Scientist: The target is 2-amino-4-hydroxy-6-hydroxymethyldihydropteridine diphosphokinase from Gammaproteobacteria: MARVYVGIGSNIEPERHIRAGLATLRQRFGSLTVSTTYANPAVGFVGDDFLNLVAGFDTELPIHVVAAELRDIEAAHRQRGDGSKFTPRALDLDLLLYDELVLRADGIQVPRDEITRYAFVLRPLAEVAGNRRHPLLGITFAELWAAFDQSRELLRPVILS

The starting minibinder is: HPLTDEQIATIELLIRVARKALKEGKPGAIERVISILEVILKIIAGDPFFARDSESRRYRRRR

Predicted starting complex, target first:
């Protein structure tokens, strides 16, 4: 049994896609621990009003199977556009942690680098996994969050009923 | 070659964690700070587990 944490994000009908994504994650992986959802400034070059959260679950599935399932769920949330093969995704599912595994291969990166880069990843992760240690740094996520410079990202809690 | 902005930001975060541990002075604080310094040295030395690679590209592709 492995403990998994997944970063969840959306900026296209985000409440709808997040609710549907959580329902599908629960169907595929069982019981979820779900953080508060946070609204944040756009990340990268495009997009406003991102919503971000973290979900945790236990699984007997190997990491590559988990990663493939997450990719399949993302694909199901593709926004129908003009038929372009680069149609934006309405749901991002990022594998953040798989137990204490350190792996950077086959498009998988655990622990994910974004954990220490972005408040919209670290804050919700620290909420649901605060007592767990970062596998490379040996520091708890609660300690990392307490030291994080929040002036660079302004997060606002959002209530999803 | 020079460190990226992302690597520098990670080092700054690690320094803040180390500083808080030293101020609190709880048992094991020195060992924790030594471990943090070892991570900082790996980042400076270009260790592949801490190298920035395609995260920005991967994130942009998802948009």
């Amino acid at each position: 049994m492995a403990r998994v944490y997944v970063g969840i994000g959306s900026n296209i009908e985000p409440e709808r896609h997040i609710r549907a994504g959580l329902a599908t994650l629960r169907q595929r992986f069982g019981s979820l621990t779900v953080s508060t959802t946070y609204a944040n400034p756009a990340v990268g070059f495009v997009g406003d009003d991102f919503l971000n959260l973290v979900a945790g679950f236990d699984t007997e599935l190997p990491i590559h199977v988990v990663a493939a399932e997450l990719r399949d769920i993302e694909a199901a949330h593709r926004q129908r556009g003009d038929g372009s093969k680069f149609t934006p995704r309405a749901l991002d599912l990022d594998l953040l942690l798989y137990d204490e595994l350190v792996l950077r291969a086959d498009g998988i990166q655990v622990p994910r680098d974004e954990i220490t880069r972005y408040a919209f990843v670290l804050r919700p992760l620290a909420e649901v996994a605060g007592n767990r240690r970062h596998p490379l740094l040996g520091i708890t996520f609660a300690e990392l969050w307490a030291a994080f410079d929040q002036s660079r990202e302004l997060l606002r809690p959002v209530i999803l009923s | 070659h020079p460190l990226t902005d992302e690597q520098i930001a990670t080092i700054e975060l690690l320094i803040r964690v180390a500083r808080k541990a030293l101020k609190e002075g709880k048992p094991g604080a020195i060992e924790r700070v030594i471990s943090i310094l070892e991570v900082i040295l790996k980042i400076i030395a270009g260790d592949p587990f801490f190298a920035r690679d395609s995260e920005s590209r991967r994130y942009r592709r998802r948009r």

Colleague: Every structure and binding outcome here is a computational prediction, not an assay result.

Scientist: Is the variant with L13W and E55H a gain, a loss or neutral for binding?

Colleague: A predicted loss. In helix 1, the binder's Leu13 nestles against the target's Thr116, Leu144, Ala147 and Phe148, while its Glu55 has no lasting contact. The variant can't be placed reliably, so its contacts are unknown. Tryptophan may be too bulky for that patch, though the edits aren't separated.

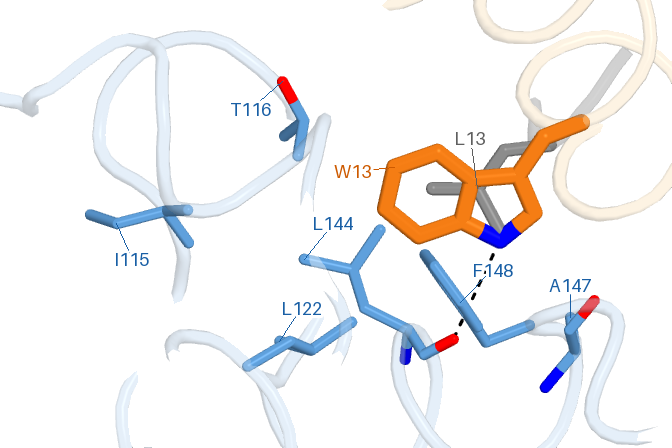
L13W, with the old side chain gray, the new one orange and target residues blue, including Thr116, Leu144, Ala147 and Phe148. Throughout, dashed lines are the polar contacts of just the one model drawn; the discussion ignores those that don't recur across predictions.

Scientist: So if I introduce L13A and L14V, does binding go down?

Colleague: Yes, it's predicted to drop, again without a dependable pose. The binder's Leu14 normally lies against target Leu137, so both edits shorten side chains at the interface. They probably bury less hydrophobic surface, but neither can be blamed alone.

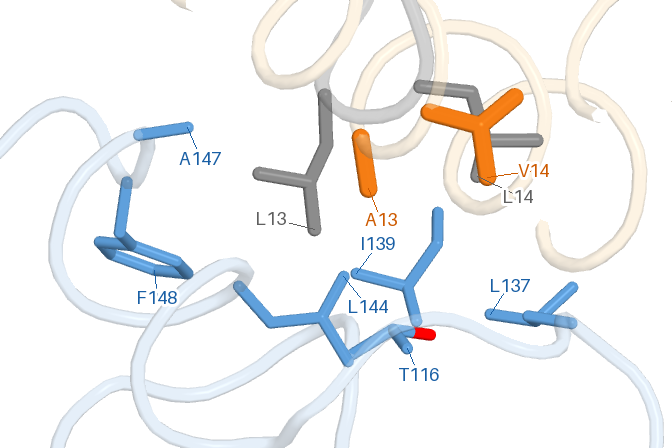
L13A and L14V, with target Thr116, Leu137, Leu144 and Phe148.

Scientist: Is R60V favourable or unfavourable?

Colleague: Neither; it looks neutral in the prediction. The binder's Arg60, in its tail, only grazes target Phe45, so there seems little to lose. The pose moves, and valine finds no steady partner.

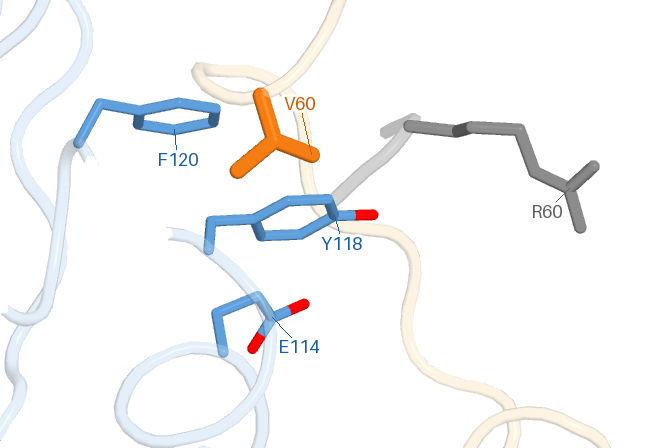
R60V, with the old binder overlaid on the new pose, and target Glu114, Tyr118 and Phe120.

Scientist: How's binding affected by F49Y with E55R?

Colleague: It isn't, really, as modelled. The binder's loop residue Phe49 rests on target Val102 and Arg104, with a backbone hydrogen bond to the latter. Tyrosine keeps those contacts, reaches target Gln109 and Leu136, and hydrogen-bonds to the target backbone at Val110 and Pro111. The binder's Arg55 skims target Arg89, and its Lys20 leaves target Ala147 as the pose changes. Extra contacts need not bring a gain, and the start remains the best design so far.

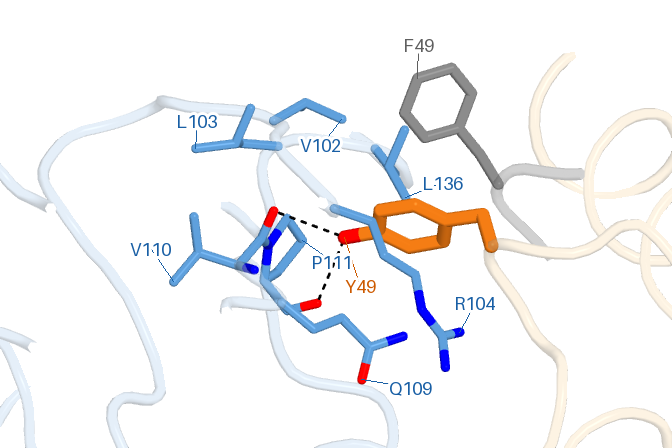
F49Y, with target Val102, Arg104, Gln109, Val110, Pro111 and Leu136.

Scientist: Would you label E55P a gain, a loss or neutral?

Colleague: Neutral, by prediction. Neither side chain holds on to the target from this helix 3 position. The binder resettles, bringing its Arg58, Tyr59 and Arg61 to target Asp94, Phe120 and Phe45 respectively, with no net benefit.

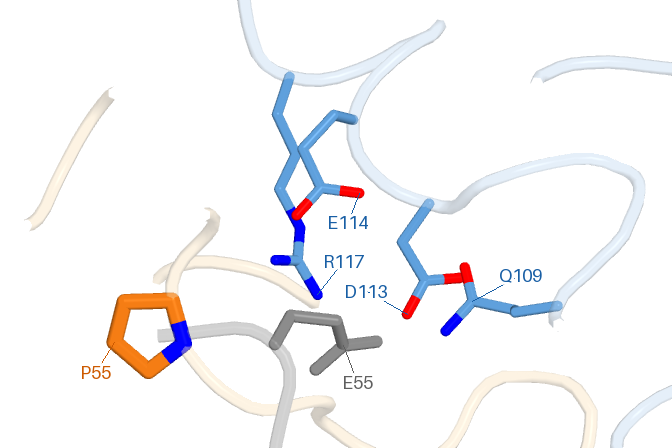
E55P, with target Gln109, Asp113, Glu114 and Arg117.

Scientist: If I introduce F49R and R52S, does binding go down?

Colleague: No, it's predicted to go up. In a shifted pose, binder position 49 trades target Val102 and Arg104 for Leu136. The binder's Arg52 only brushed target Arg117, whereas its Ser52 hydrogen-bonds to target Asp113. A small polar group may suit that spot better than a positive charge beside another, but the credit can't be divided. Both edits carry forward in the best design so far.

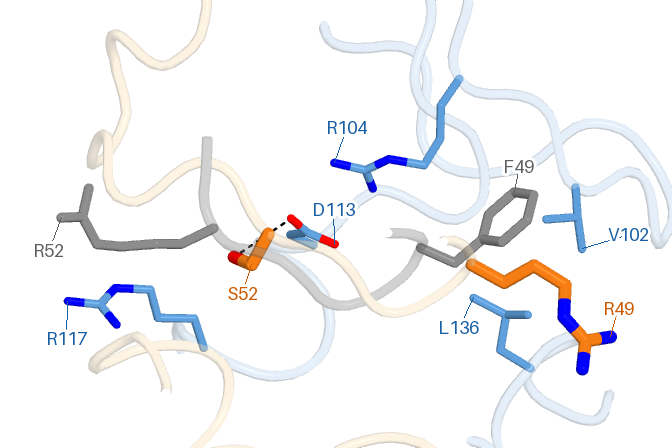
F49R and R52S, with target Val102, Arg104, Asp113, Arg117 and Leu136.

Scientist: Is R60F with R62M favourable or unfavourable?

Colleague: Neither; computed binding is about level. The binder's Arg62 forms salt bridges with target Glu74, Asp92 and Asp94, but also sits near the target's positive Arg89. Methionine gives all that up as the pose moves. Binder position 60, previously free, now lightly touches target Phe50, Asp92 and Phe120. Those salt bridges seem dispensable.

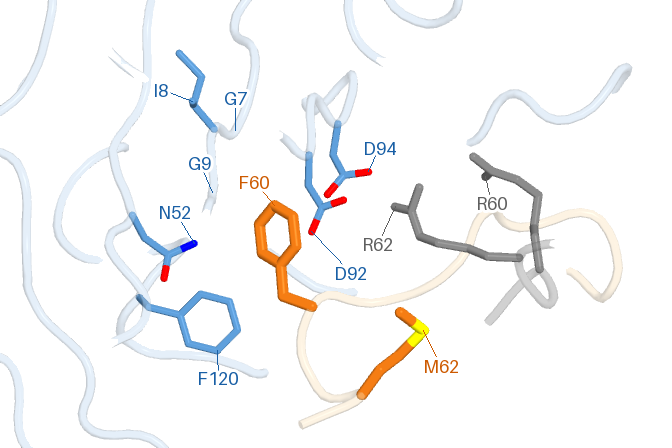
R60F and R62M, with the old binder overlaid on the new pose, and target Asp92, Asp94 and Phe120.

Scientist: How's binding affected by K20M with V39E?

Colleague: Negatively, in the prediction. Binder position 20 moves from target Ala146 and Ala147 to Ile139. In helix 2, the binder's Val39 skimmed target Leu136 and Leu137; glutamate instead pairs with target Arg104 but approaches the target's negative Asp113. The binder shifts, gaining some contacts but losing others, including its Arg32 salt bridge to target Glu143. A charge beside the hydrophobic patch may pull it out of place, though either edit could be responsible.

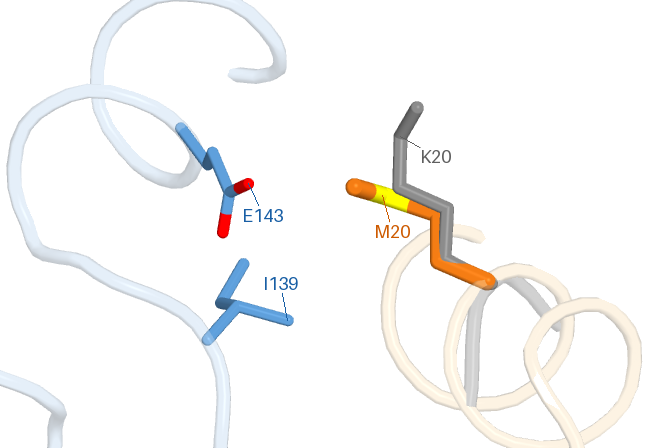
K20M, with the old binder overlaid on the new pose, and target Ile139 and Glu143.

Scientist: Gain, loss or neutral for E6Q?

Colleague: A large predicted gain. In helix 1, the binder's Glu6 lies against target Arg117; glutamine keeps that contact and adds target Asp113. Removing a negative charge plausibly lets it approach the aspartate. With the pose adjusted, the binder's Ala9 meets target Arg117, and its Arg16 forms a salt bridge with target Asp149. This becomes the best design so far.

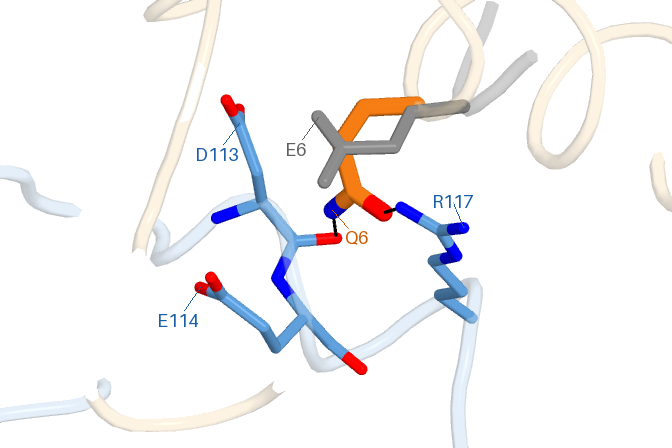
E6Q, with target Asp113, Glu114 and Arg117.

Scientist: So if I introduce F50K, does binding go down?

Colleague: Yes, predicted binding drops sharply. The binder's loop residue Phe50 covers target Leu136, whereas lysine hardly reaches target Arg104. The pose changes, and the binder's Ile36, Arg49 and Ala51 lose contacts too. The ring probably anchors this loop on a hydrophobic surface that suits a charge poorly.

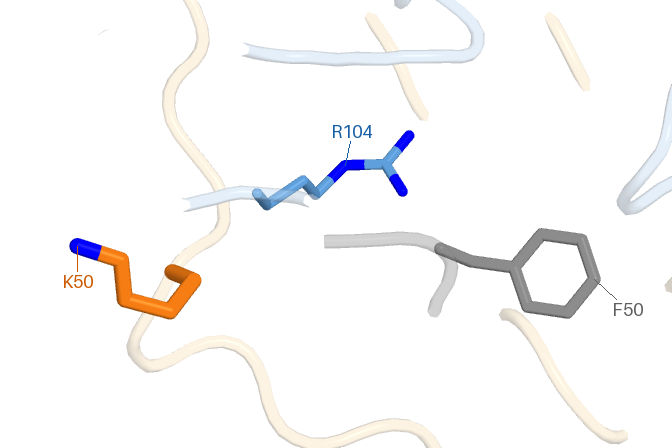
F50K, with the old binder overlaid on the new pose, and target Arg104.

Scientist: Tell me whether D5E with R57E is favourable or unfavourable.

Colleague: Neither; it's modelled as neutral. The longer acid at binder position 5 turns a glancing touch on target Arg117 into closer packing, apparently to little effect. Binder position 57 has no stable contact with either charge.

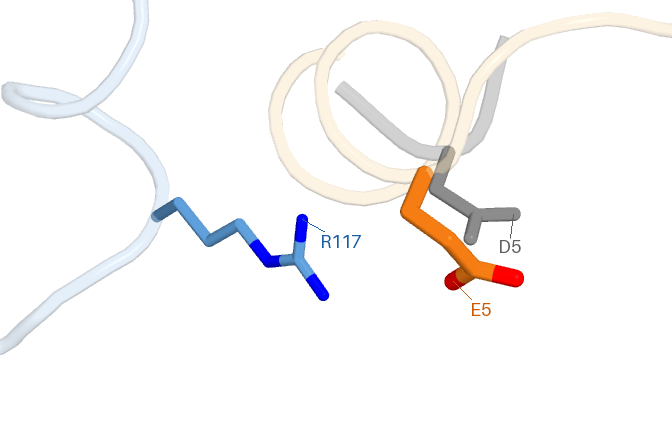
D5E, with target Arg117.

Scientist: How's binding affected by A51E?

Colleague: Hardly at all, by prediction. This binder loop position hydrogen-bonds to target Arg104 through its backbone, which glutamate can do just as alanine does.

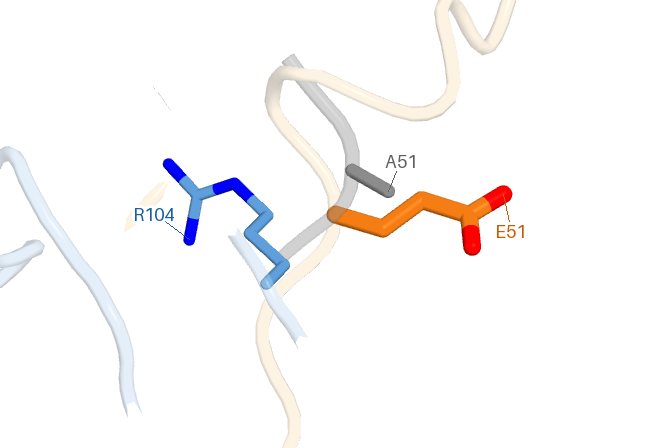
A51E, with target Arg104.

Scientist: How would you label I36V: gain, loss or neutral?

Colleague: Neutral, as computed. The binder's Ile36, in helix 2, leans on target Ile139, and the shorter valine only just reaches it. That looser fit seems tolerated, but the best design so far keeps isoleucine.

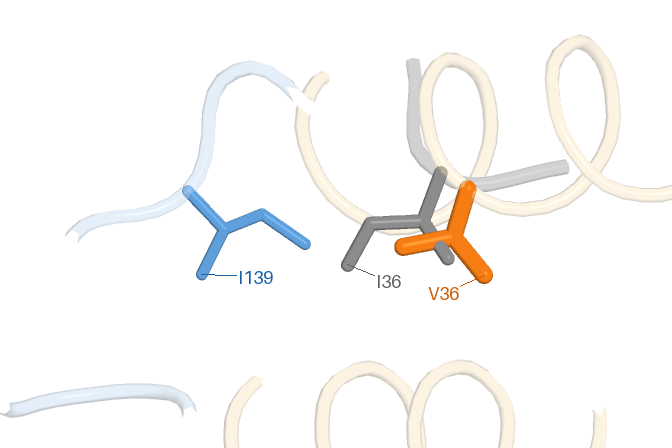
I36V, with target Ile139.

Scientist: And if I introduce V17I together with I36V, does binding go down?

Colleague: Yes, it's predicted to fall steeply. The binder's Val17 sits against target Ile139 and Ala147; isoleucine adds target Leu144, while the binder's Val36 again grazes target Ile139. Since I36V alone is neutral, the cost points to V17I or to the combination. Extra bulk may crowd a snug site, though the contacts themselves don't explain the drop.

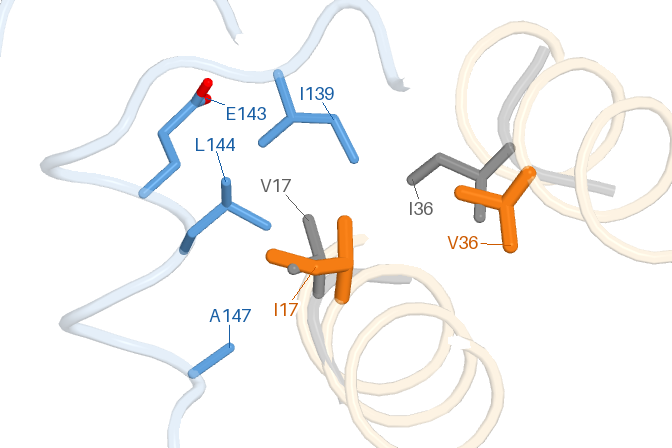
V17I and I36V, with target Ile139, Glu143, Leu144 and Ala147.

Scientist: Is R62Y favourable or unfavourable?

Colleague: Neither; the prediction is about unchanged. The binder's Arg62 now touches target Phe50 and pairs with target Asp92. Tyrosine keeps the former and swaps the salt bridge for packing against target Phe120, seemingly an even trade.

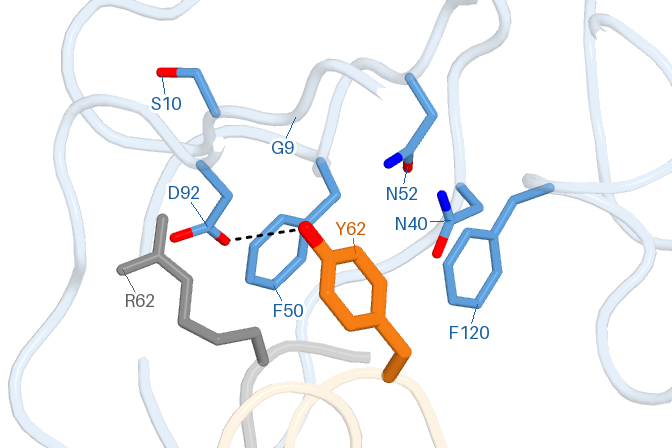
R62Y, with the old binder overlaid on the new pose, and target Phe50, Asp92 and Phe120.

Scientist: How's binding affected by R32H with R49L?

Colleague: Positively, as modelled. In helix 2, the binder's Arg32 pairs with target Glu143 but lies near target Arg133. Histidine hydrogen-bonds to that glutamate and packs against it, probably with less repulsion from the arginine. At binder position 49, leucine keeps the contact with target Leu136 and may match it better. The binder shifts, with its Val17 reaching target Leu144 and its Val39 target Leu137, while some contacts early in helix 1 lapse. Neither edit is isolated, and both join the best design so far.

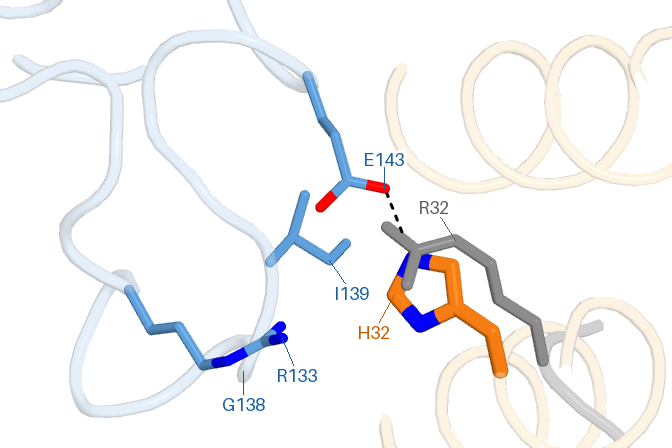
R32H, with target Arg133, Gly138, Ile139 and Glu143.

Scientist: Is T10H with E55W a gain, a loss or neutral?

Colleague: A large predicted loss. Beforehand, the binder's Thr10 just brushes target Thr116 and Leu137, and its Glu55 has no regular partner. The variant has no trustworthy pose. Either larger side chain might obstruct the fit, but there are no contacts to tell us.

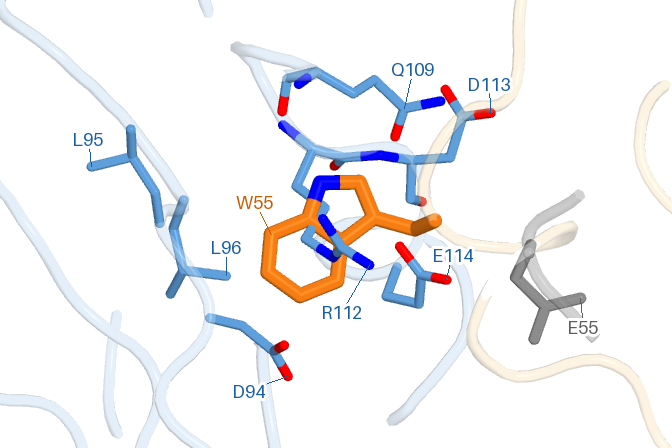
E55W, with the variant overlaid on the earlier design's pose, and target Asp94, Gln109, Arg112 and Asp113.

Scientist: Which design is best overall?

Colleague: The one carrying E6Q, R32H, F49L and R52S relative to the start, with far better predicted binding and a confidently modelled interface: HPLTDQQIATIELLIRVARKALKEGKPGAIEHVISILEVILKIIAGDPLFASDSESRRYRRRR

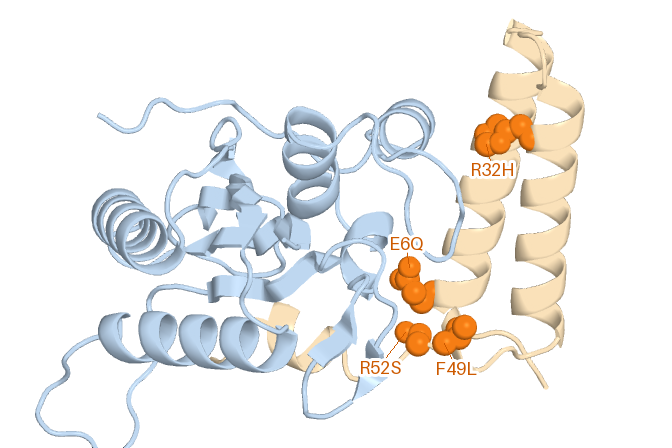
The final complex, with the target pale blue, the binder pale orange and side chains that differ from the start as orange spheres.

Scientist: So what does this target want from a binder?

Colleague: The predictions favour closely fitted hydrophobic side chains over the target's Leu136, Leu137, Ile139, Leu144 and Ala147. The binder supplies Leu13, Leu14 and Val17 from helix 1, Ile36 and Val39 from helix 2, and Leu49 and especially Phe50 from the loop.

Around that patch, they favour polar groups with little or no charge: most clearly binder Gln6 by target Arg117, and, from paired edits, the binder's Ser52 and its His32 by target Glu143. Binder position 51 contributes through its backbone, and the tail tolerates varied side chains at 60 and 62.

They argue against lysine at binder position 50. Less certainly, because the edits came in pairs, they disfavour resizing the binder's Leu13 or Leu14, enlarging its positions 10 or 17, placing bulky rings at 55, and combining methionine at 20 with an acid at 39.